Refining a minibinder against a YheC/YheD family protein

The target was a YheC/YheD family protein from Paenibacillus.

Target sequence: MLTQAGEPFDIRVLMQKNDRGRWAMTGMAARIGTPDSITSNLHGGGRAVSVLPFLKREYDPERAERLMEQLHAYSERIPPLLEARHGRLMEVGLDYGIDREARMWLLEVNSKPGRTVFRQTGEREAAVKSVENPILYARYVLGRHLRRVSP

Starting binder sequence: MLTLDEAVAILRELARSGAAASVDADPARGRYRFAFRDESDDGESLDLVIDLEPQEGEGEKFAVAAYLQ

In silico complex, binder last:
């Protein structure tokens, strides 16, 4: 939605299954710029910043903390609901909007989320996990198969 | 942080262990697709697909996508 300065923004959350096959939050970022630049040609259009400092600036510290709690709570609940309706997934990108009344809206669900945003925010652990978790999940899947066929 | 070559090496090793794993590689372009059979406790069988490709202008960095189909 819009910052105080009238810039469009959203909050991207990356959810992935981990090395135990369970949904976990890998990272989040505030993306500021044109929402249309979030397609495959994003490199000229926007910037990414850490979420909590951004929310504290755009709202207030108390609202920012509640919004962070909501981001975690919704992001933990949504992927299992998507799987119940649409079949199994391994990762999803969740794009949230936040309005002037600090109400949160799920704007988009991405089945092939990008990861470059975490390098822009400087969140190195999130950037590393985003690449490693798919590989660790493949190991988990193989381990389940071997246990099933080798009792 | 893994390089593309390290990620490919790990996934090739995993593929050798899998009964239904497959590999589709274009090494000249640095593009790889790995598919692993994933059978859930519900008995539904899907392929876990992992796509790797280089990120232009980022040196040895690469993009990854993972999905079930």

All structures and binding outcomes here were computed, not measured.

In the first trial, the binder swap Leu48Glu was predicted to weaken binding. Leu48, on the third strand, had nestled among the target's Met90, Tyr137, Ala138 and Val141. The variant could not be placed reliably on the target, but a likely explanation was the cost of stripping water from a charged carboxylate to bury it among largely nonpolar side chains. The starting sequence remained the working design.

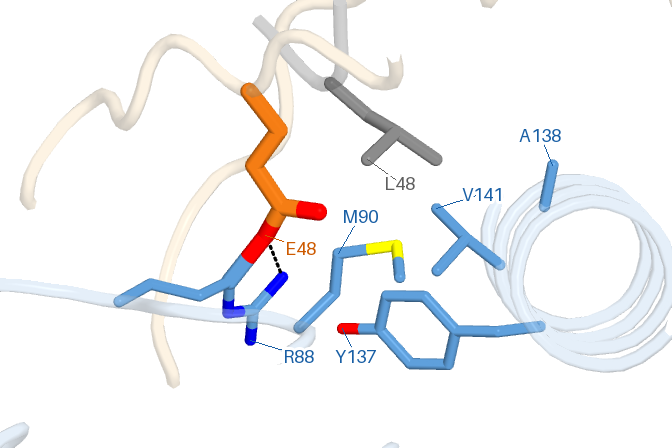
Leu48Glu near target Met90, Tyr137, Ala138 and Val141, with the old side chain in gray, the new one in orange and target residues in blue. Throughout, dashed lines are the polar contacts of just the one model drawn; a bond that most other predictions lack is treated as absent in the text.

A helix swap and a strand swap in the binder, Ala7Gly and Leu46Phe, lowered predicted affinity. Ala7 had grazed the target's Ile135, while Leu46 had rested against its Arg88. Glycine can destabilize a helix, and a phenyl ring may not fit where leucine does, but without a dependable model of the complex neither swap could be singled out. Both were dropped.

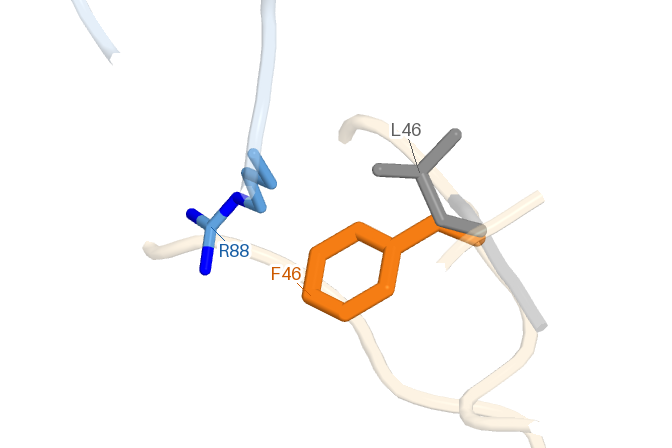
Leu46Phe beside target Arg88.

Next to the working design, the variant with Glu39Asp and Glu58Ala was predicted to bind about equally well. On the second strand, the backbone of Glu39 had hydrogen-bonded to target Arg144 and Arg148. The shorter Asp39 kept the Arg144 bond, formed one with His145 and simply leaned on Arg148. Loop position 58 lost its faint contact with target Thr116 and Arg119, while binder Asp38 gained a hydrogen bond to target Tyr137. These changes may have offset one another, and neither swap was kept.

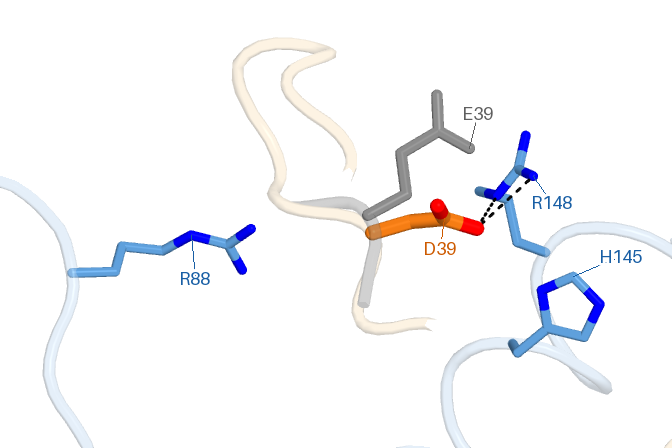
Glu39Asp with target Arg88, His145 and Arg148.

Leu14Met left predicted binding essentially unchanged. From the binder's first helix, methionine lay against target Ala138, Arg139 and Leu142 just as leucine had, and binder Ala19 settled against target His145. One nonpolar side chain seemed to stand in for another of similar size, and the working design retained leucine.

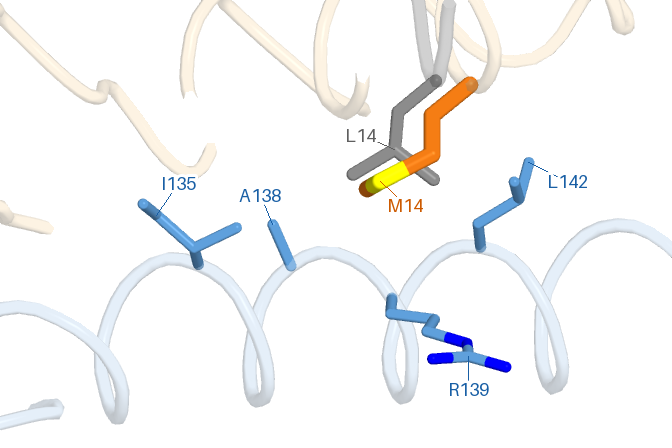
Leu14Met facing target Ile135, Ala138, Arg139 and Leu142.

The strand swap Leu48Thr, made with the loop swap Lys61Glu, weakened modelled binding. Lys61 had only brushed target Arg119, whereas Leu48 had filled the patch around target Met90 and Tyr137. Threonine is shorter and more polar than leucine and plausibly covered that patch poorly, although the variant gave no trustworthy bound structure to confirm it. The pair was discarded.

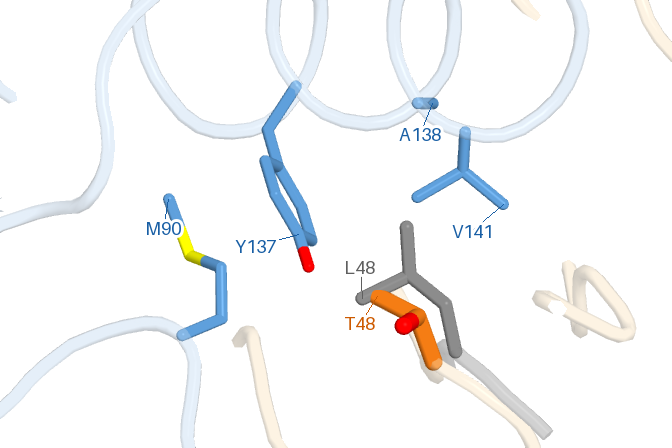
Leu48Thr overlaid on the earlier design's pose, with target Met90, Tyr137, Ala138 and Val141.

Compared with the working design, the Leu2Glu variant was expected to bind about as well. Leu2, in the binder's N-terminal loop, had lain against target Glu132, and the glutamate instead formed a salt bridge with target Arg124. Binder Met1 shifted from target Val128 to Glu132 and Ile135, binder Ala66 lost touch with target Met90, and the Asp38 hydrogen bond to target Tyr137 appeared again. A new salt bridge thus brought no net benefit, perhaps because packing was traded away for it. The swap was not adopted.

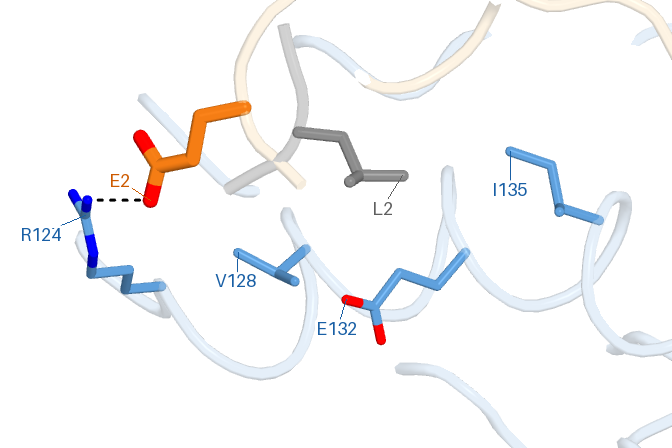
Leu2Glu among target Arg124, Val128, Glu132 and Ile135.

Asp41Gln and Ala66Leu together reduced computed affinity. Asp41, in a loop, had made a salt bridge with target Arg148, and Ala66, on the fourth strand, had sat against target Met90 and Pro134. Neutral glutamine cannot preserve an ion pair, and leucine may have crowded a space suited to a methyl group. With the variant's placement unresolved, either could have been responsible, and both were set aside.

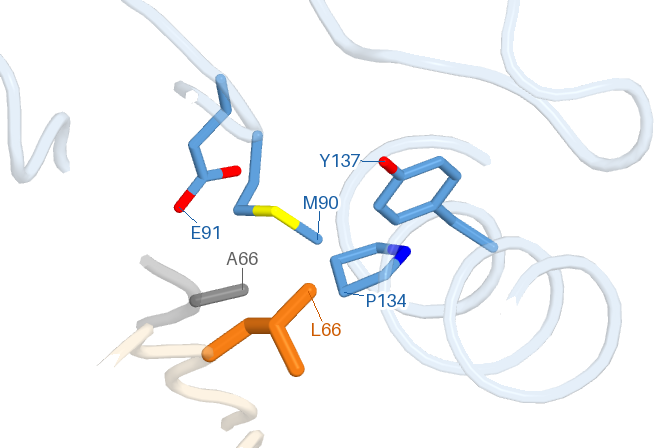
Ala66Leu near target Met90, Glu91, Pro134 and Tyr137.

Two aromatic swaps in the binder, Ala7Phe and Phe62Tyr, were predicted to weaken binding. Ala7 had been at the edge of target Ile135, and Phe62, on the fourth strand, had pressed against target Val131. No convincing complex emerged. A ring at position 7 might have been too bulky, or the added hydroxyl at 62 unwelcome beside valine. The working design stayed as it was.

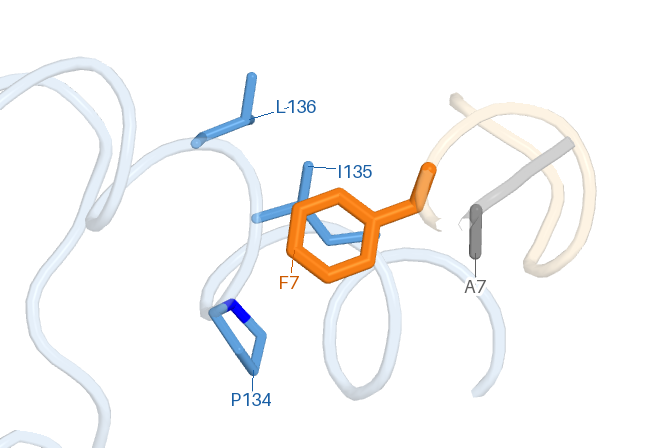
Ala7Phe superimposed on the earlier design's pose, with target Pro134, Ile135 and Leu136.

Against the working design, the variant carrying Ala19Val and Leu68Ile was predicted to bind worse. Loop residue Ala19 had made no lasting contact, while Leu68, on the fourth strand, had lain along target Arg88 and Leu89. Both replacements branch close to the backbone, which can alter fit even when a side chain stays nonpolar. The modelled arrangement was too uncertain to show a cause, and neither swap was retained.

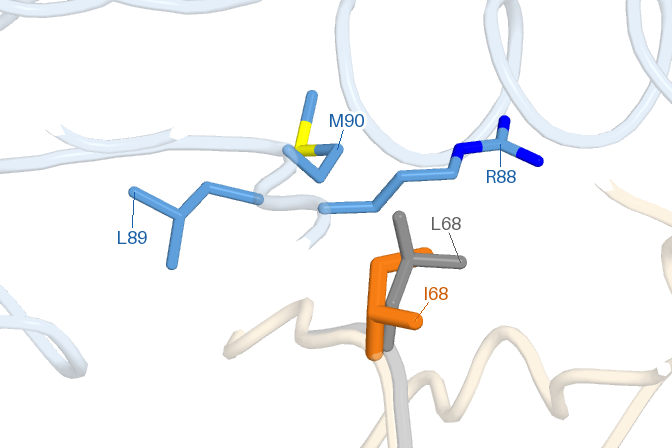
Leu68Ile beside target Arg88, Leu89 and Met90.

Leu48Phe with Glu58Gln left computed binding roughly unchanged, a tentative result because the variant had no reliable position on the target. Leu48 had occupied the nonpolar patch, while Glu58 had scarcely reached the target. Set beside the glutamate and threonine trials, this suggested that position 48 tolerated a large hydrophobic side chain better than a polar one. The pair was not carried forward.

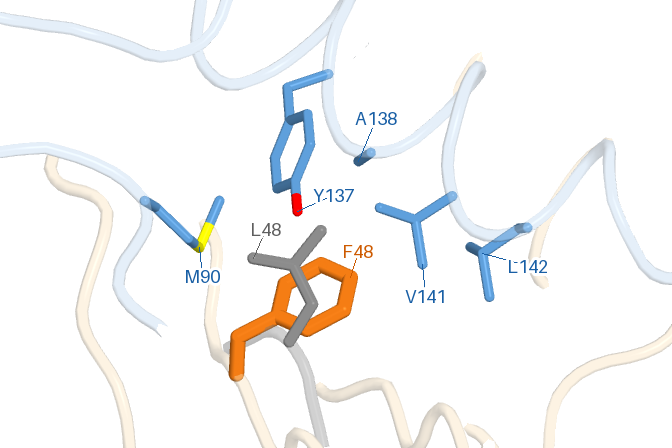
Leu48Phe among target Met90, Tyr137, Ala138, Val141 and Leu142.

The helix swap Leu11Glu and the strand swap Tyr67Phe in the binder lowered expected affinity. Leu11 had covered target Ile135, and Tyr67 had rested on target Lys112. The new contacts could not be established. Putting a charge against isoleucine seemed the likelier problem, but loss of the tyrosine hydroxyl could not be excluded, and both swaps were rejected.

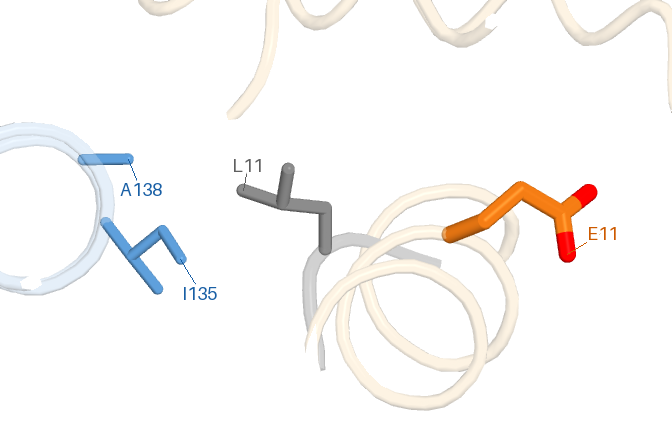
Leu11Glu laid over the earlier design's pose, with target Ile135 and Ala138.

Relative to the working design, the variant with Glu58His and Lys61Tyr was predicted to bind similarly, though its bound structure was in doubt. Both original loop residues had only skimmed target Arg119, with Glu58 also close to Thr116. There may have been little to lose at this fringe, and the rings offered no evident gain. The working design was unchanged.

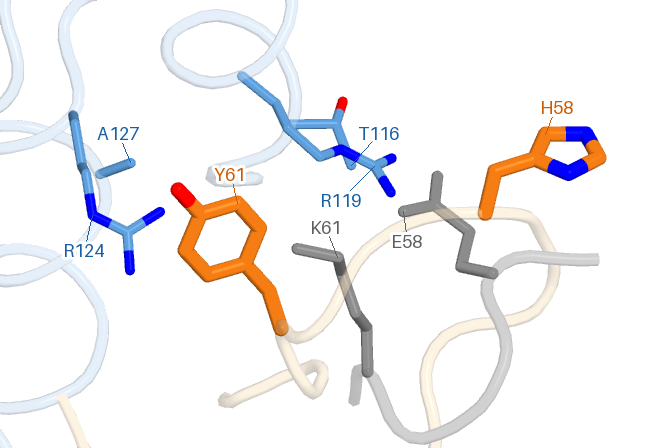
Lys61Tyr and Glu58His near target Thr116, Arg119, Arg124 and Ala127.

Leu14Tyr was predicted to strengthen binding. Tyrosine preserved the helix's contacts with target Ala138, Arg139 and Leu142 and extended them to Ile135. Its broad ring probably covered this stretch of target helix more fully than leucine or methionine had. Binder Asp38 also hydrogen-bonded to target Tyr137, but that bond had appeared in trials with no gain, making the ring the better explanation. This variant became the working design.

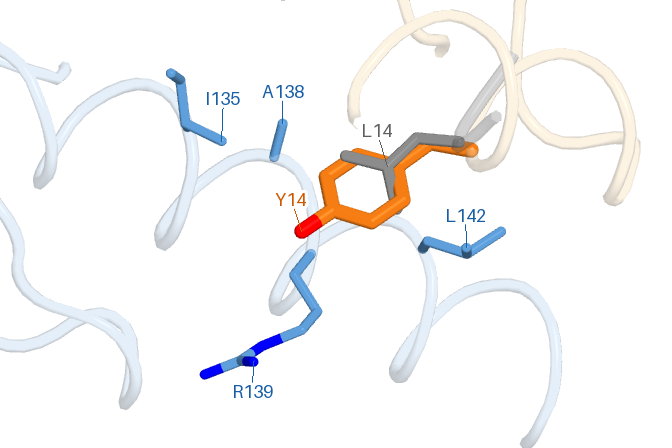
Leu14Tyr facing target Ile135, Ala138, Arg139 and Leu142.

A conservative helix swap and a loop charge reversal in the binder, Ser17Thr and Lys61Glu, raised predicted affinity. Thr17, like the serine, only grazed target Leu142 and Leu146. Lys61 had no stable contact in the working design, whereas Glu61 formed a salt bridge with target Arg119. Binder Glu39 also gained a salt bridge to target Arg148, while binder Val64 lost its packing against target Arg115. Offering Arg119 an opposite charge was a plausible source of the gain, though the swaps were not tested apart. The result also pointed toward Leu48Thr as the liability when it had accompanied Lys61Glu. Thr17 and Glu61 both joined the working design.

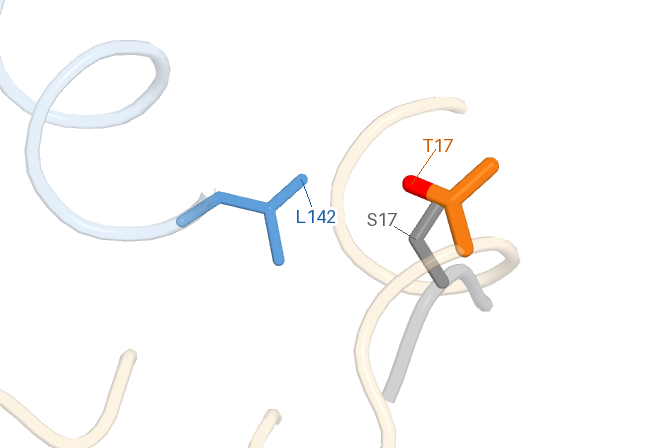
Ser17Thr beside target Leu142.

Next to that working design, the variant with Ala19Leu and Leu68Phe was predicted to bind better. Ala19 had hardly reached target His145, and the longer leucine rested against it. Phe68 kept the contacts with target Arg88 and Leu89 and spread onto Met90 and Tyr137, part of the patch occupied by binder Leu48. Each swap added packing, so either or both may have helped, and the contrast with valine and isoleucine suggested that reach and shape mattered beyond hydrophobicity. Both were carried forward.

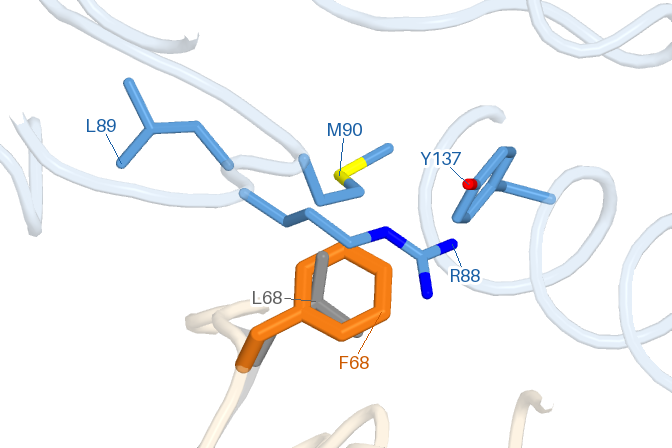
Leu68Phe with target Arg88, Leu89, Met90 and Tyr137.

Gln55Glu and Phe62Trp left modelled binding about the same. Loop residue Gln55 had lightly touched target Thr116, and Glu55 formed a salt bridge with target Arg119. Trp62 met target Val131 as phenylalanine had, and binder Ile50 came against target Pro134. The added contacts did not explain the flat result, though Arg119 already had a partner in binder Glu61 and may have had little more to offer. Neither swap was kept.

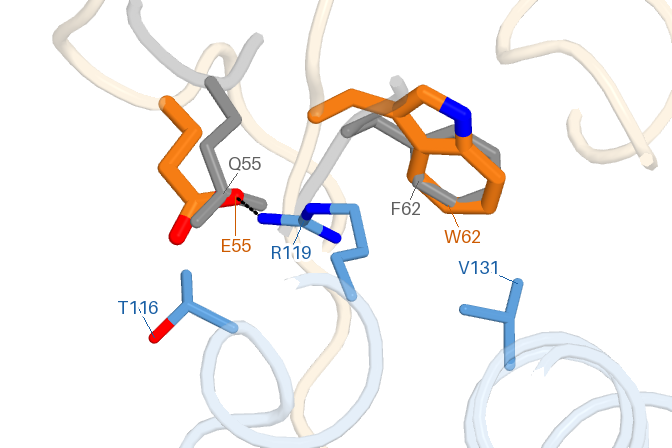
Phe62Trp and Gln55Glu near target Thr116, Arg119 and Val131.

The best design overall therefore carried Leu14Tyr, Ser17Thr, Ala19Leu, Lys61Glu and Leu68Phe. It was predicted to bind far better than the starting design, and its interface was modelled with confidence.

Final binder sequence: MLTLDEAVAILREYARTGLAASVDADPARGRYRFAFRDESDDGESLDLVIDLEPQEGEGEEFAVAAYFQ

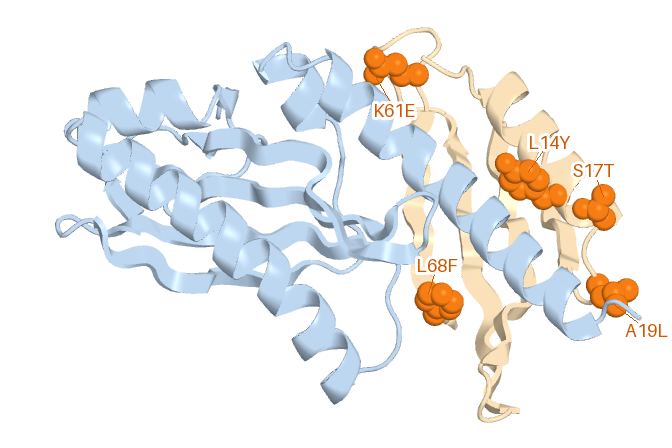
The whole final complex, with the target in pale blue, the binder in pale orange and side chains that differ from the start as orange spheres.

Taken together, the predictions favored broad, mostly nonpolar coverage of the target's helical surface from Val131 to His145 and of the loop around Met90. On the binder, that meant a sizable hydrophobic residue at 48, tyrosine at 14 and, as a pair, leucine at 19 and phenylalanine at 68. Binder Ile10 and Leu11 covered target Ile135, and binder Phe36 met target Ala138. Along the fourth strand, Phe62, Val64, the small Ala66 and Tyr67 supplied further packing, with backbone hydrogen bonds from Val64 and Ala66 to target Arg115 and Glu91. These supporting positions were never varied alone, so their preferences were less certain.

Around that core, the models favored acidic binder residues facing target arginines: Asp38 with Arg88 and Arg144, Asp41 with Arg148, and Glu61 with Arg119. Variants adding salt bridges from positions 2 or 55 brought no predicted gain. The clearest thing to avoid was a negative charge at binder position 48. Paired swaps also cautioned, less firmly, against threonine at 48, glutamate at 11, glycine or a bulky ring at 7, removing the charge at 41, enlarging 66, and side chains branched near the backbone at 19 and 68.